Designing a nanobody against UPF0102 protein KBC76_10005

The target is KBC76_10005, a bacterial protein of the UPF0102 family.

Target sequence: MCPRSSREKGSIGEEIARKYLTEIGFTILDANFHARAGEIDIVAREGEELVFVEVKTAMGTTFGNPAYWVPHWKQRRIILASLTYAHRKGLAQAPMRFDVITVDPERKVFHVRDAFRA

Starting nanobody: QVQLQESGGGLVQAGGSLRLSCAASERLSDLYTVGWFRQGPGKEREFAAAIVLRDGPTYYADSVKGRFTISRDNDKNTVYLQMNSLKPDDTAVYYCAAVKGKYPVISRRDSDYSYWGQGTQVTVSS

Predicted structure:
């Protein structure tokens, strides 16, 4: 049984987001983490915090207007997946944070720290 | 050292409007993000709205979205919070806050902001 290309390696938006996060001092721990309950685009660390990042691609000319947020049903899936991740990695006691990064067609990054909470 | 001073608070009836001002002691560069936080009676301080000064995005808490509008003057010395359709639940001390970073970013977390005003009281009567 072969899992496969459901993982989009080389998503341009996600690559831009990872480079941005590294540049501002985050450590990238994982990308495209899958759990039964949901998925996480980027898992990173900033200081002692475990940061779970949802990456969105802005449509049209929406950059400069951060109307994008994560719907509540997806927030729940991300939160559940984050708990699975933390448990599997022995990080269940680490403080956790959920960020959103939007990348526009001109590759500009809009970052919302602590965009939603568990 | 940037100093922030809020003004424009007061007493208003439900359904009314107020405009809060946050004056900075110096012109803020494009690398600043300015936010408004509020703390109601017996509640924790919570995020209301923020703006990236580089003609950048605004972001609003769900509780105020569509009713509040954050904006700035052309000289980037003052940020405004226009509050419409006010409800008694909007009663709070409103704080202006700012942070400068290598990259401007919105944060809903009050601990990410370096500079704070003293607060201005908004009271919405029923």

The site centres on the target's strand from Lys108 to Arg113, with neighbouring loops and a helix bearing Tyr20, Glu23 and Ile24. Numbering runs sequentially along each chain, without an antibody scheme. All structures and outcomes here are computed, and none is measured.

Each trial mutates the incumbent, the best nanobody so far. Mutated residues are the binder's, and the partners they touch are the target's.

If tyrosine 59 to valine and serine 111 to arginine go into the binder, is the predicted complex more or less stable? Tyr59, in CDR2, rests against Pro66 and Val112, while Ser111, in CDR3, has no steady partner. More stable, and this becomes the incumbent. Val59 meets Tyr68 and Val112, and Arg111 finds no lasting contact. A compact side chain may suit this hydrophobic patch, though neither mutation is isolated.

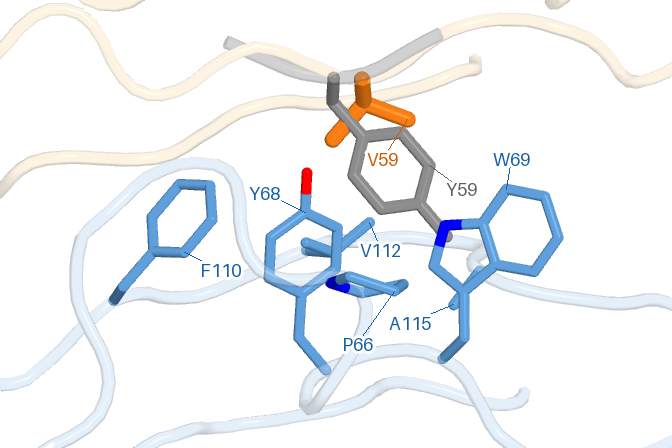
Tyrosine 59 to valine near target Pro66, Tyr68 and Val112, with the old side chain gray, the new orange and target residues blue. The close-ups each come from a single predicted structure, whose polar contacts are dashed; a bond that most other predictions lack is treated as absent in the text.

What does tyrosine 103 to arginine do to predicted affinity? This CDR3 tyrosine lies against Tyr20 and Ile24 and hydrogen-bonds to Glu23. It reduces it sharply. Arg103 touches only Ile24 and forms no salt bridge with Glu23, so a flexible, charged chain seems a poor substitute for the ring.

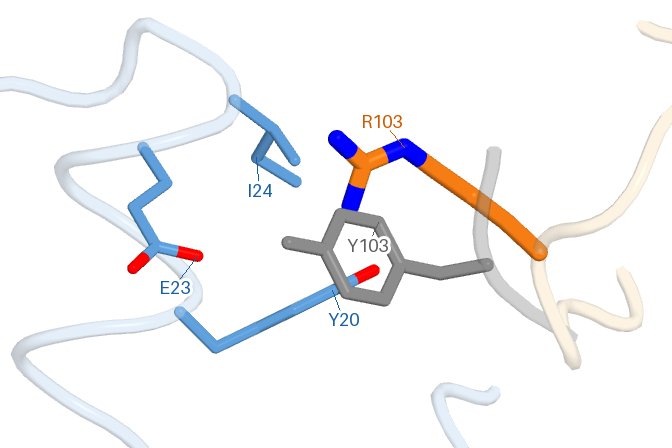
Tyrosine 103 to arginine beside target Tyr20, Glu23 and Ile24.

Is the effect of glycine 101 to threonine on computed affinity positive, negative or null? Gly101, in CDR3, makes no steady target contact. Strongly positive, and the mutation is carried forward. Thr101 makes none either, although binder Val59 gains Phe110. Threonine may stiffen the loop, but the contacts alone hardly explain so large a gain.

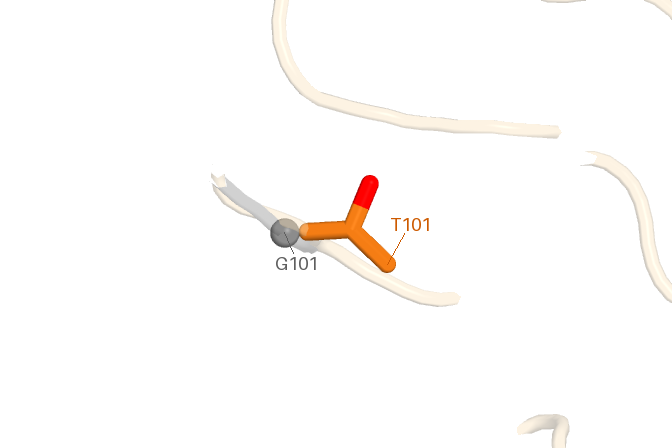
Glycine 101 to threonine, with no target residue near enough to draw.

Do valine 59 to tyrosine and serine 114 to aspartate affect modelled binding? Val59 touches Tyr68, Phe110 and Val112, whereas the binder's Ser114 has no regular partner. They seem to: binding weakens. Tyr59 keeps Val112 but exchanges the other two for Trp69, and the new aspartate engages nothing steadily. This again hints that valine fits better, though the aspartate could contribute.

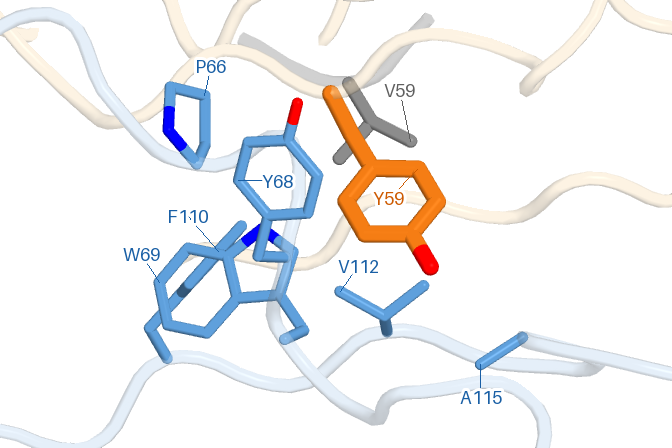
Valine 59 to tyrosine near target Tyr68, Trp69, Phe110 and Val112.

Consider proline 57 to glutamate with valine 59 to threonine. Both CDR2 residues touch Phe110, and Val59 also meets Tyr68 and Val112. Does the pair raise, lower or preserve predicted binding? It lowers it greatly. No reliable bound arrangement emerges, so new contacts cannot be read. Adding charge and polarity to a hydrophobic patch is a plausible cause.

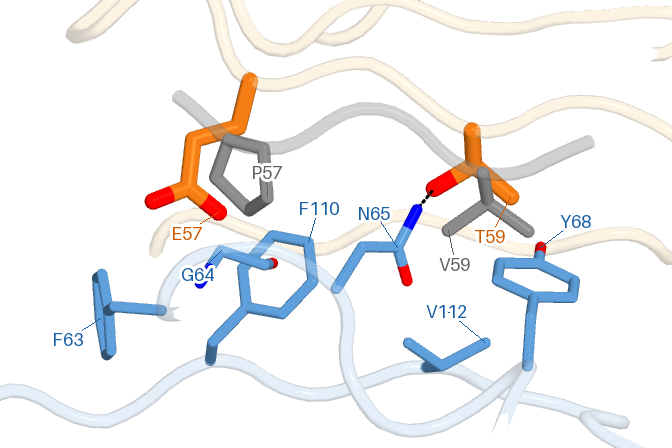
Proline 57 to glutamate and valine 59 to threonine near target Tyr68, Phe110 and Val112.

How does predicted binding shift, if at all, with proline 57 to alanine and isoleucine 106 to leucine? Both originals touch Phe110, and Ile106, in CDR3, pairs its backbone with His111 and Arg113. It shifts far downward. Ala57 moves to Tyr68, and Leu106 to Tyr68 and Val112, keeping its backbone bonds. Binder Val59 loses Tyr68 and Phe110, and binder Pro104 loses its backbone bond to His111. Together the mutations appear to unsettle packing around Phe110.

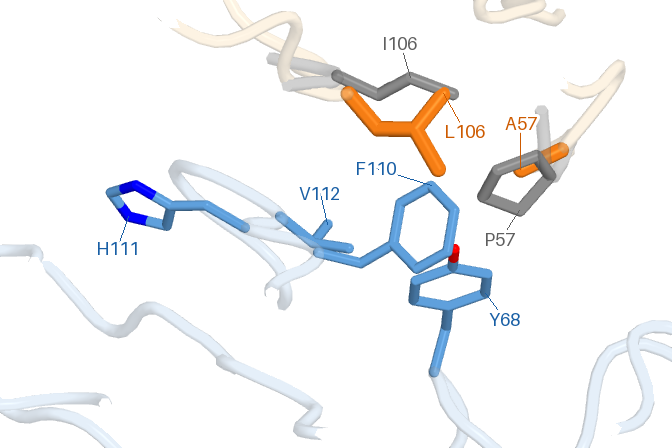
Proline 57 to alanine and isoleucine 106 to leucine near target Tyr68, Phe110 and Val112.

Would isoleucine 106 to leucine with aspartate 112 to tyrosine make the modelled complex more or less stable? Ile106 sits on Phe110, and Asp112, in CDR3, forms a salt bridge with Arg113. Much less stable. Leu106 keeps the isoleucine's contacts, but Tyr112 merely leans on Arg113, which also loses its backbone bond with binder Arg108. The missing charge pair may matter, although leucine could share responsibility.

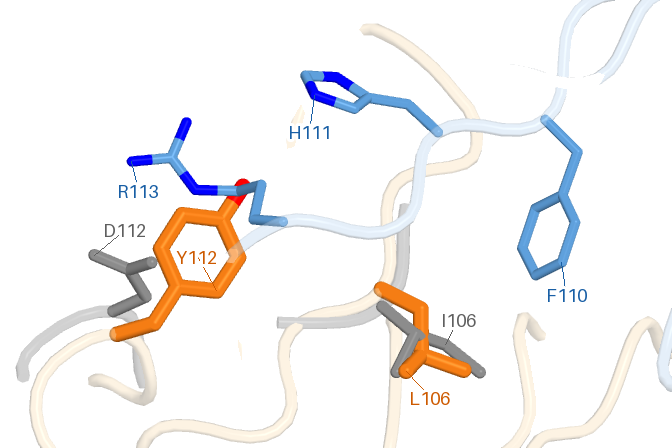
Isoleucine 106 to leucine and aspartate 112 to tyrosine near target Phe110, His111 and Arg113.

What does serine 107 to asparagine do to expected affinity? This small CDR3 residue nestles against Arg113. It reduces it greatly. Asn107 hydrogen-bonds to Arg113, but binder Arg108 loses its bonds to the backbones of Arg113 and Ala115, gaining one to Asp114. The larger side chain probably disturbs the pairing of the two chains.

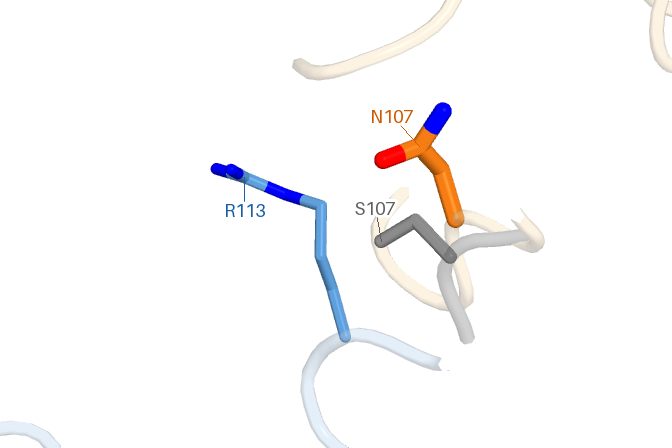
Serine 107 to asparagine beside target Arg113.

Is the predicted effect of tyrosine 103 to phenylalanine positive, negative or null? Tyr103 covers Tyr20 and Ile24 and hydrogen-bonds to Glu23. Essentially null, so the incumbent stays. Phe103 lies against all three without the hydrogen bond, suggesting that the ring matters more than its hydroxyl.

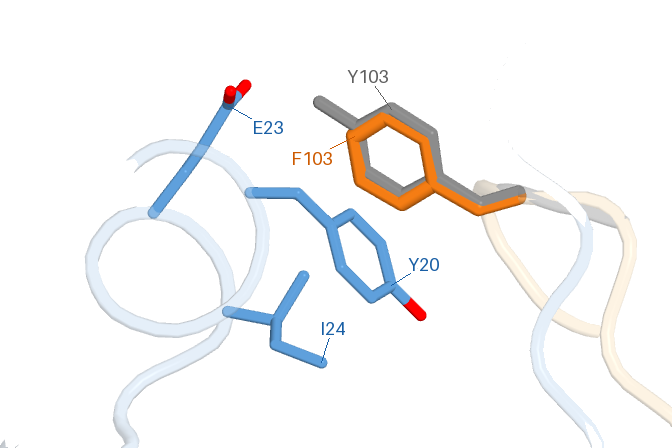
Tyrosine 103 to phenylalanine beside target Tyr20, Glu23 and Ile24.

Does aspartate 112 to arginine, at the binder's salt bridge with Arg113, affect computed binding? It seems to: binding weakens severely. Arg112 reaches Glu46 for a new salt bridge but sits near the positive Arg97 and Arg113, and binder Arg108 loses its backbone bond to Arg113. Repulsion and the lost pairings likely outweigh the new bridge.

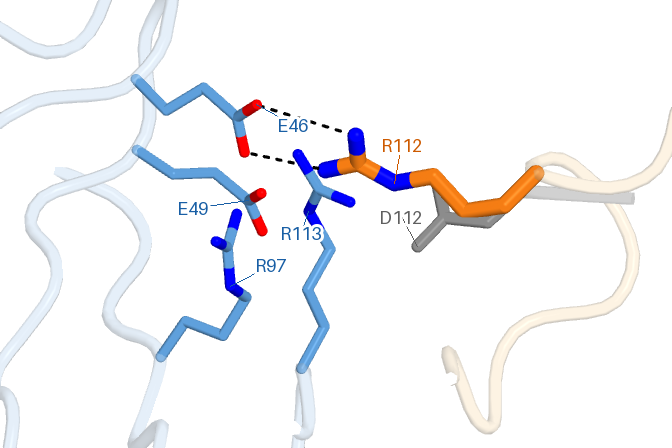
Aspartate 112 to arginine among target Glu46, Glu49, Arg97 and Arg113.

Consider proline 57 to tyrosine, where the proline rests on Phe110. Does it raise, lower or preserve predicted binding? It lowers it substantially. Tyr57 still touches Phe110, so the contacts offer no explanation. Proline's compact, rigid ring may help shape CDR2.

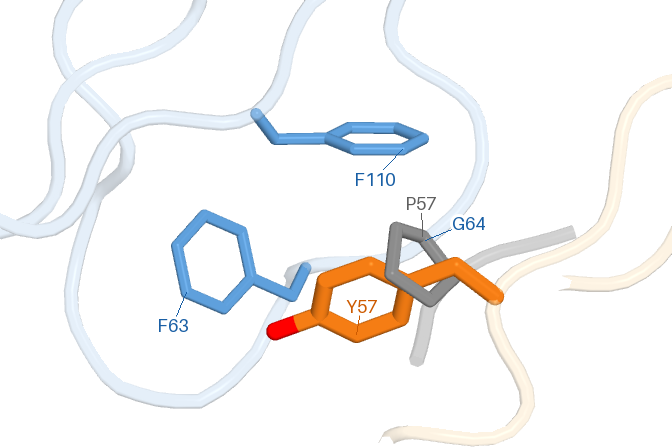
Proline 57 to tyrosine near target Phe63, Gly64 and Phe110.

How does modelled binding shift with tyrosine 103 to serine, at the contact with Tyr20, Glu23 and Ile24? It shifts steeply downward. Ser103 reaches only Tyr20, and is probably too short to cover the helix as a ring does.

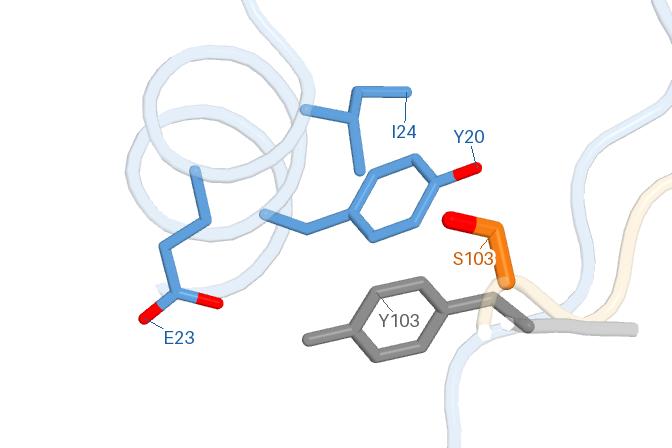
Tyrosine 103 to serine beside target Tyr20, Glu23 and Ile24.

With proline 57 to valine and tyrosine 103 to isoleucine, is the predicted complex more or less stable? The proline touches Phe110, and the tyrosine meets the helix. Far less stable, and the binder has no dependable placement. Hydrophobic character alone appears insufficient at one or both positions.

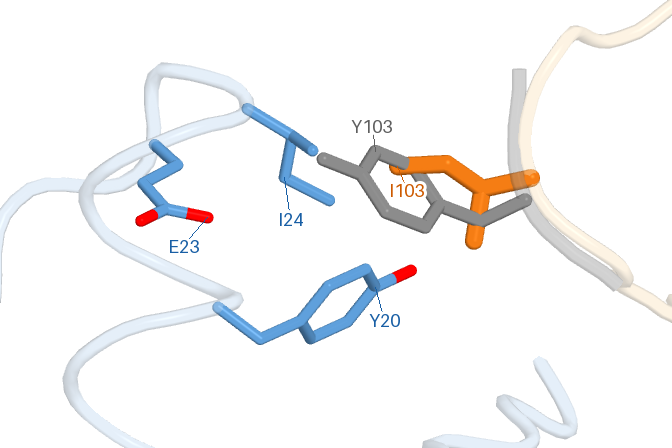
Tyrosine 103 to isoleucine beside target Tyr20, Glu23 and Ile24.

What does isoleucine 106 to leucine alone do to predicted affinity? Ile106 touches Phe110 and bonds to the backbones of His111 and Arg113. It reduces it sharply. Leu106 keeps these and adds Val112, yet binder Val59 loses Tyr68 and Phe110, and binder Pro104 loses its bond to His111. Isoleucine's branching near the backbone may suit this strand pairing better. Leucine could therefore account for much of the loss in both earlier pairs containing it.

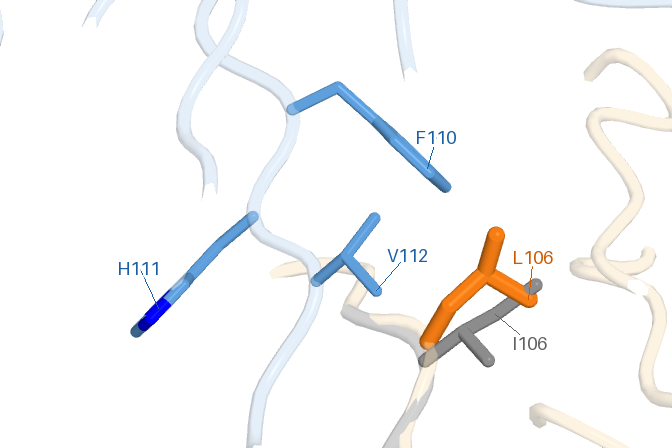
Isoleucine 106 to leucine near target Phe110, His111 and Val112.

Is the computed effect of leucine 31 to asparagine with proline 104 to leucine positive, negative or null? Leu31, in CDR1, has no steady partner, while Pro104, in CDR3, touches Phe110 and bonds to the His111 backbone. Positive, and both mutations join the incumbent. Leu104 retains those contacts and adds Lys108, while Asn31 remains without a partner. The extra packing may help, though the credit cannot be divided.

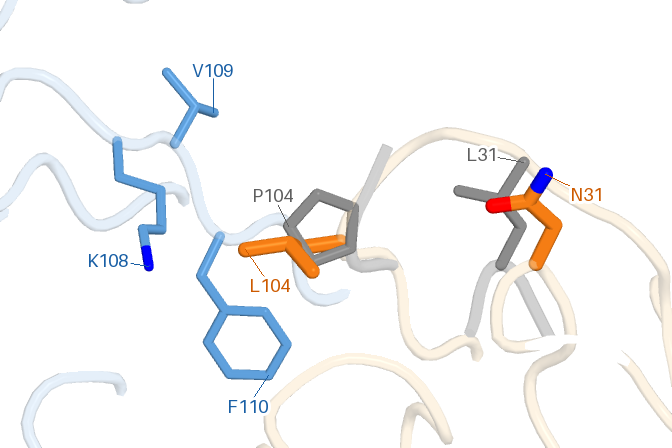
Leucine 31 to asparagine and proline 104 to leucine, with target Lys108, Val109 and Phe110.

Do aspartate 55 to threonine and arginine 109 to asparagine affect predicted binding? Asp55, in CDR2, forms a salt bridge with Lys108. Arg109, in CDR3, forms one with Glu49 and touches Asp114, but lies near the positive Arg97 and Arg113. They don't appear to, and the incumbent stands. Thr55 has no steady contact, while Asn109 hydrogen-bonds to Asp114. That bond and reduced repulsion at position 109 may offset the lost bridges.

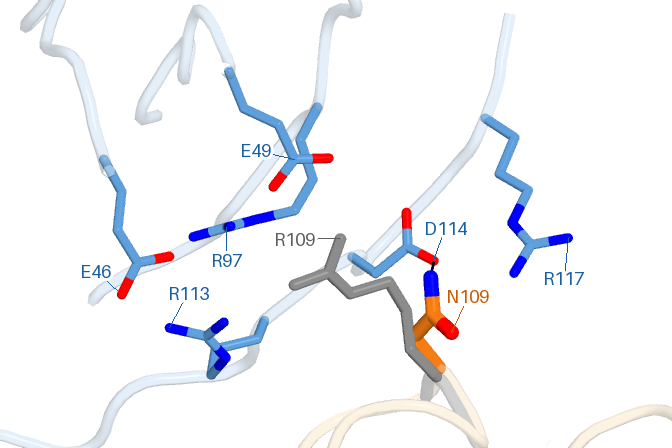
Arginine 109 to asparagine near target Glu49, Arg97, Arg113 and Asp114.

The best design overall carries leucine 31 to asparagine, tyrosine 59 to valine, glycine 101 to threonine, proline 104 to leucine and serine 111 to arginine. It is predicted to bind far better than the start, with a confidently modelled interface in which binder Arg111 now forms a salt bridge with target Glu49.

Final nanobody: QVQLQESGGGLVQAGGSLRLSCAASERLSDNYTVGWFRQGPGKEREFAAAIVLRDGPTVYADSVKGRFTISRDNDKNTVYLQMNSLKPDDTAVYYCAAVKTKYLVISRRDRDYSYWGQGTQVTVSS

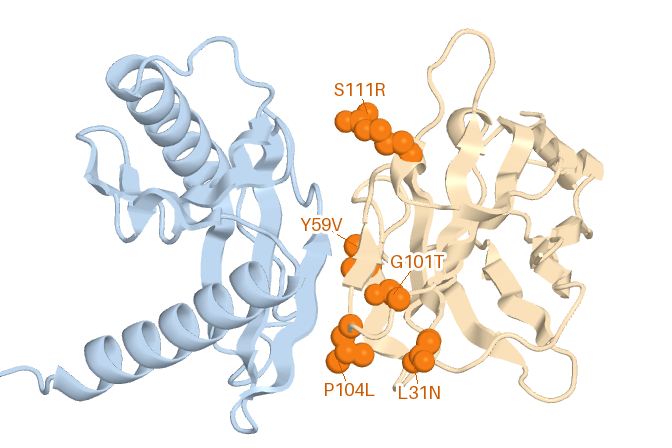
The final complex, with the target pale blue, the binder pale orange and side chains differing from the start as orange spheres.

The predictions favor a binder whose CDR3 pairs its backbone with target His111 and Arg113 through positions 104, 106 and 108. Around target Phe110, they favor closely fitted hydrophobic side chains: Pro57, Ile106 and, on evidence from paired mutations, Val59 and Leu104. Binder position 103 wants an aromatic ring against the target helix, 107 a small serine, and 112 a negative charge facing target Arg113. Threonine is favored over glycine at 101 despite having no steady contact, while the salt bridges from 55 and 109 appear replaceable when changed together.

The predictions argue against leucine at 106, tyrosine at 57, asparagine at 107, arginine at 112, and arginine or serine at 103. Polar replacements at 57 and 59 together also fare poorly. On this target, a new contact seems worth little if it disturbs the backbone pairing or the fit around Phe110.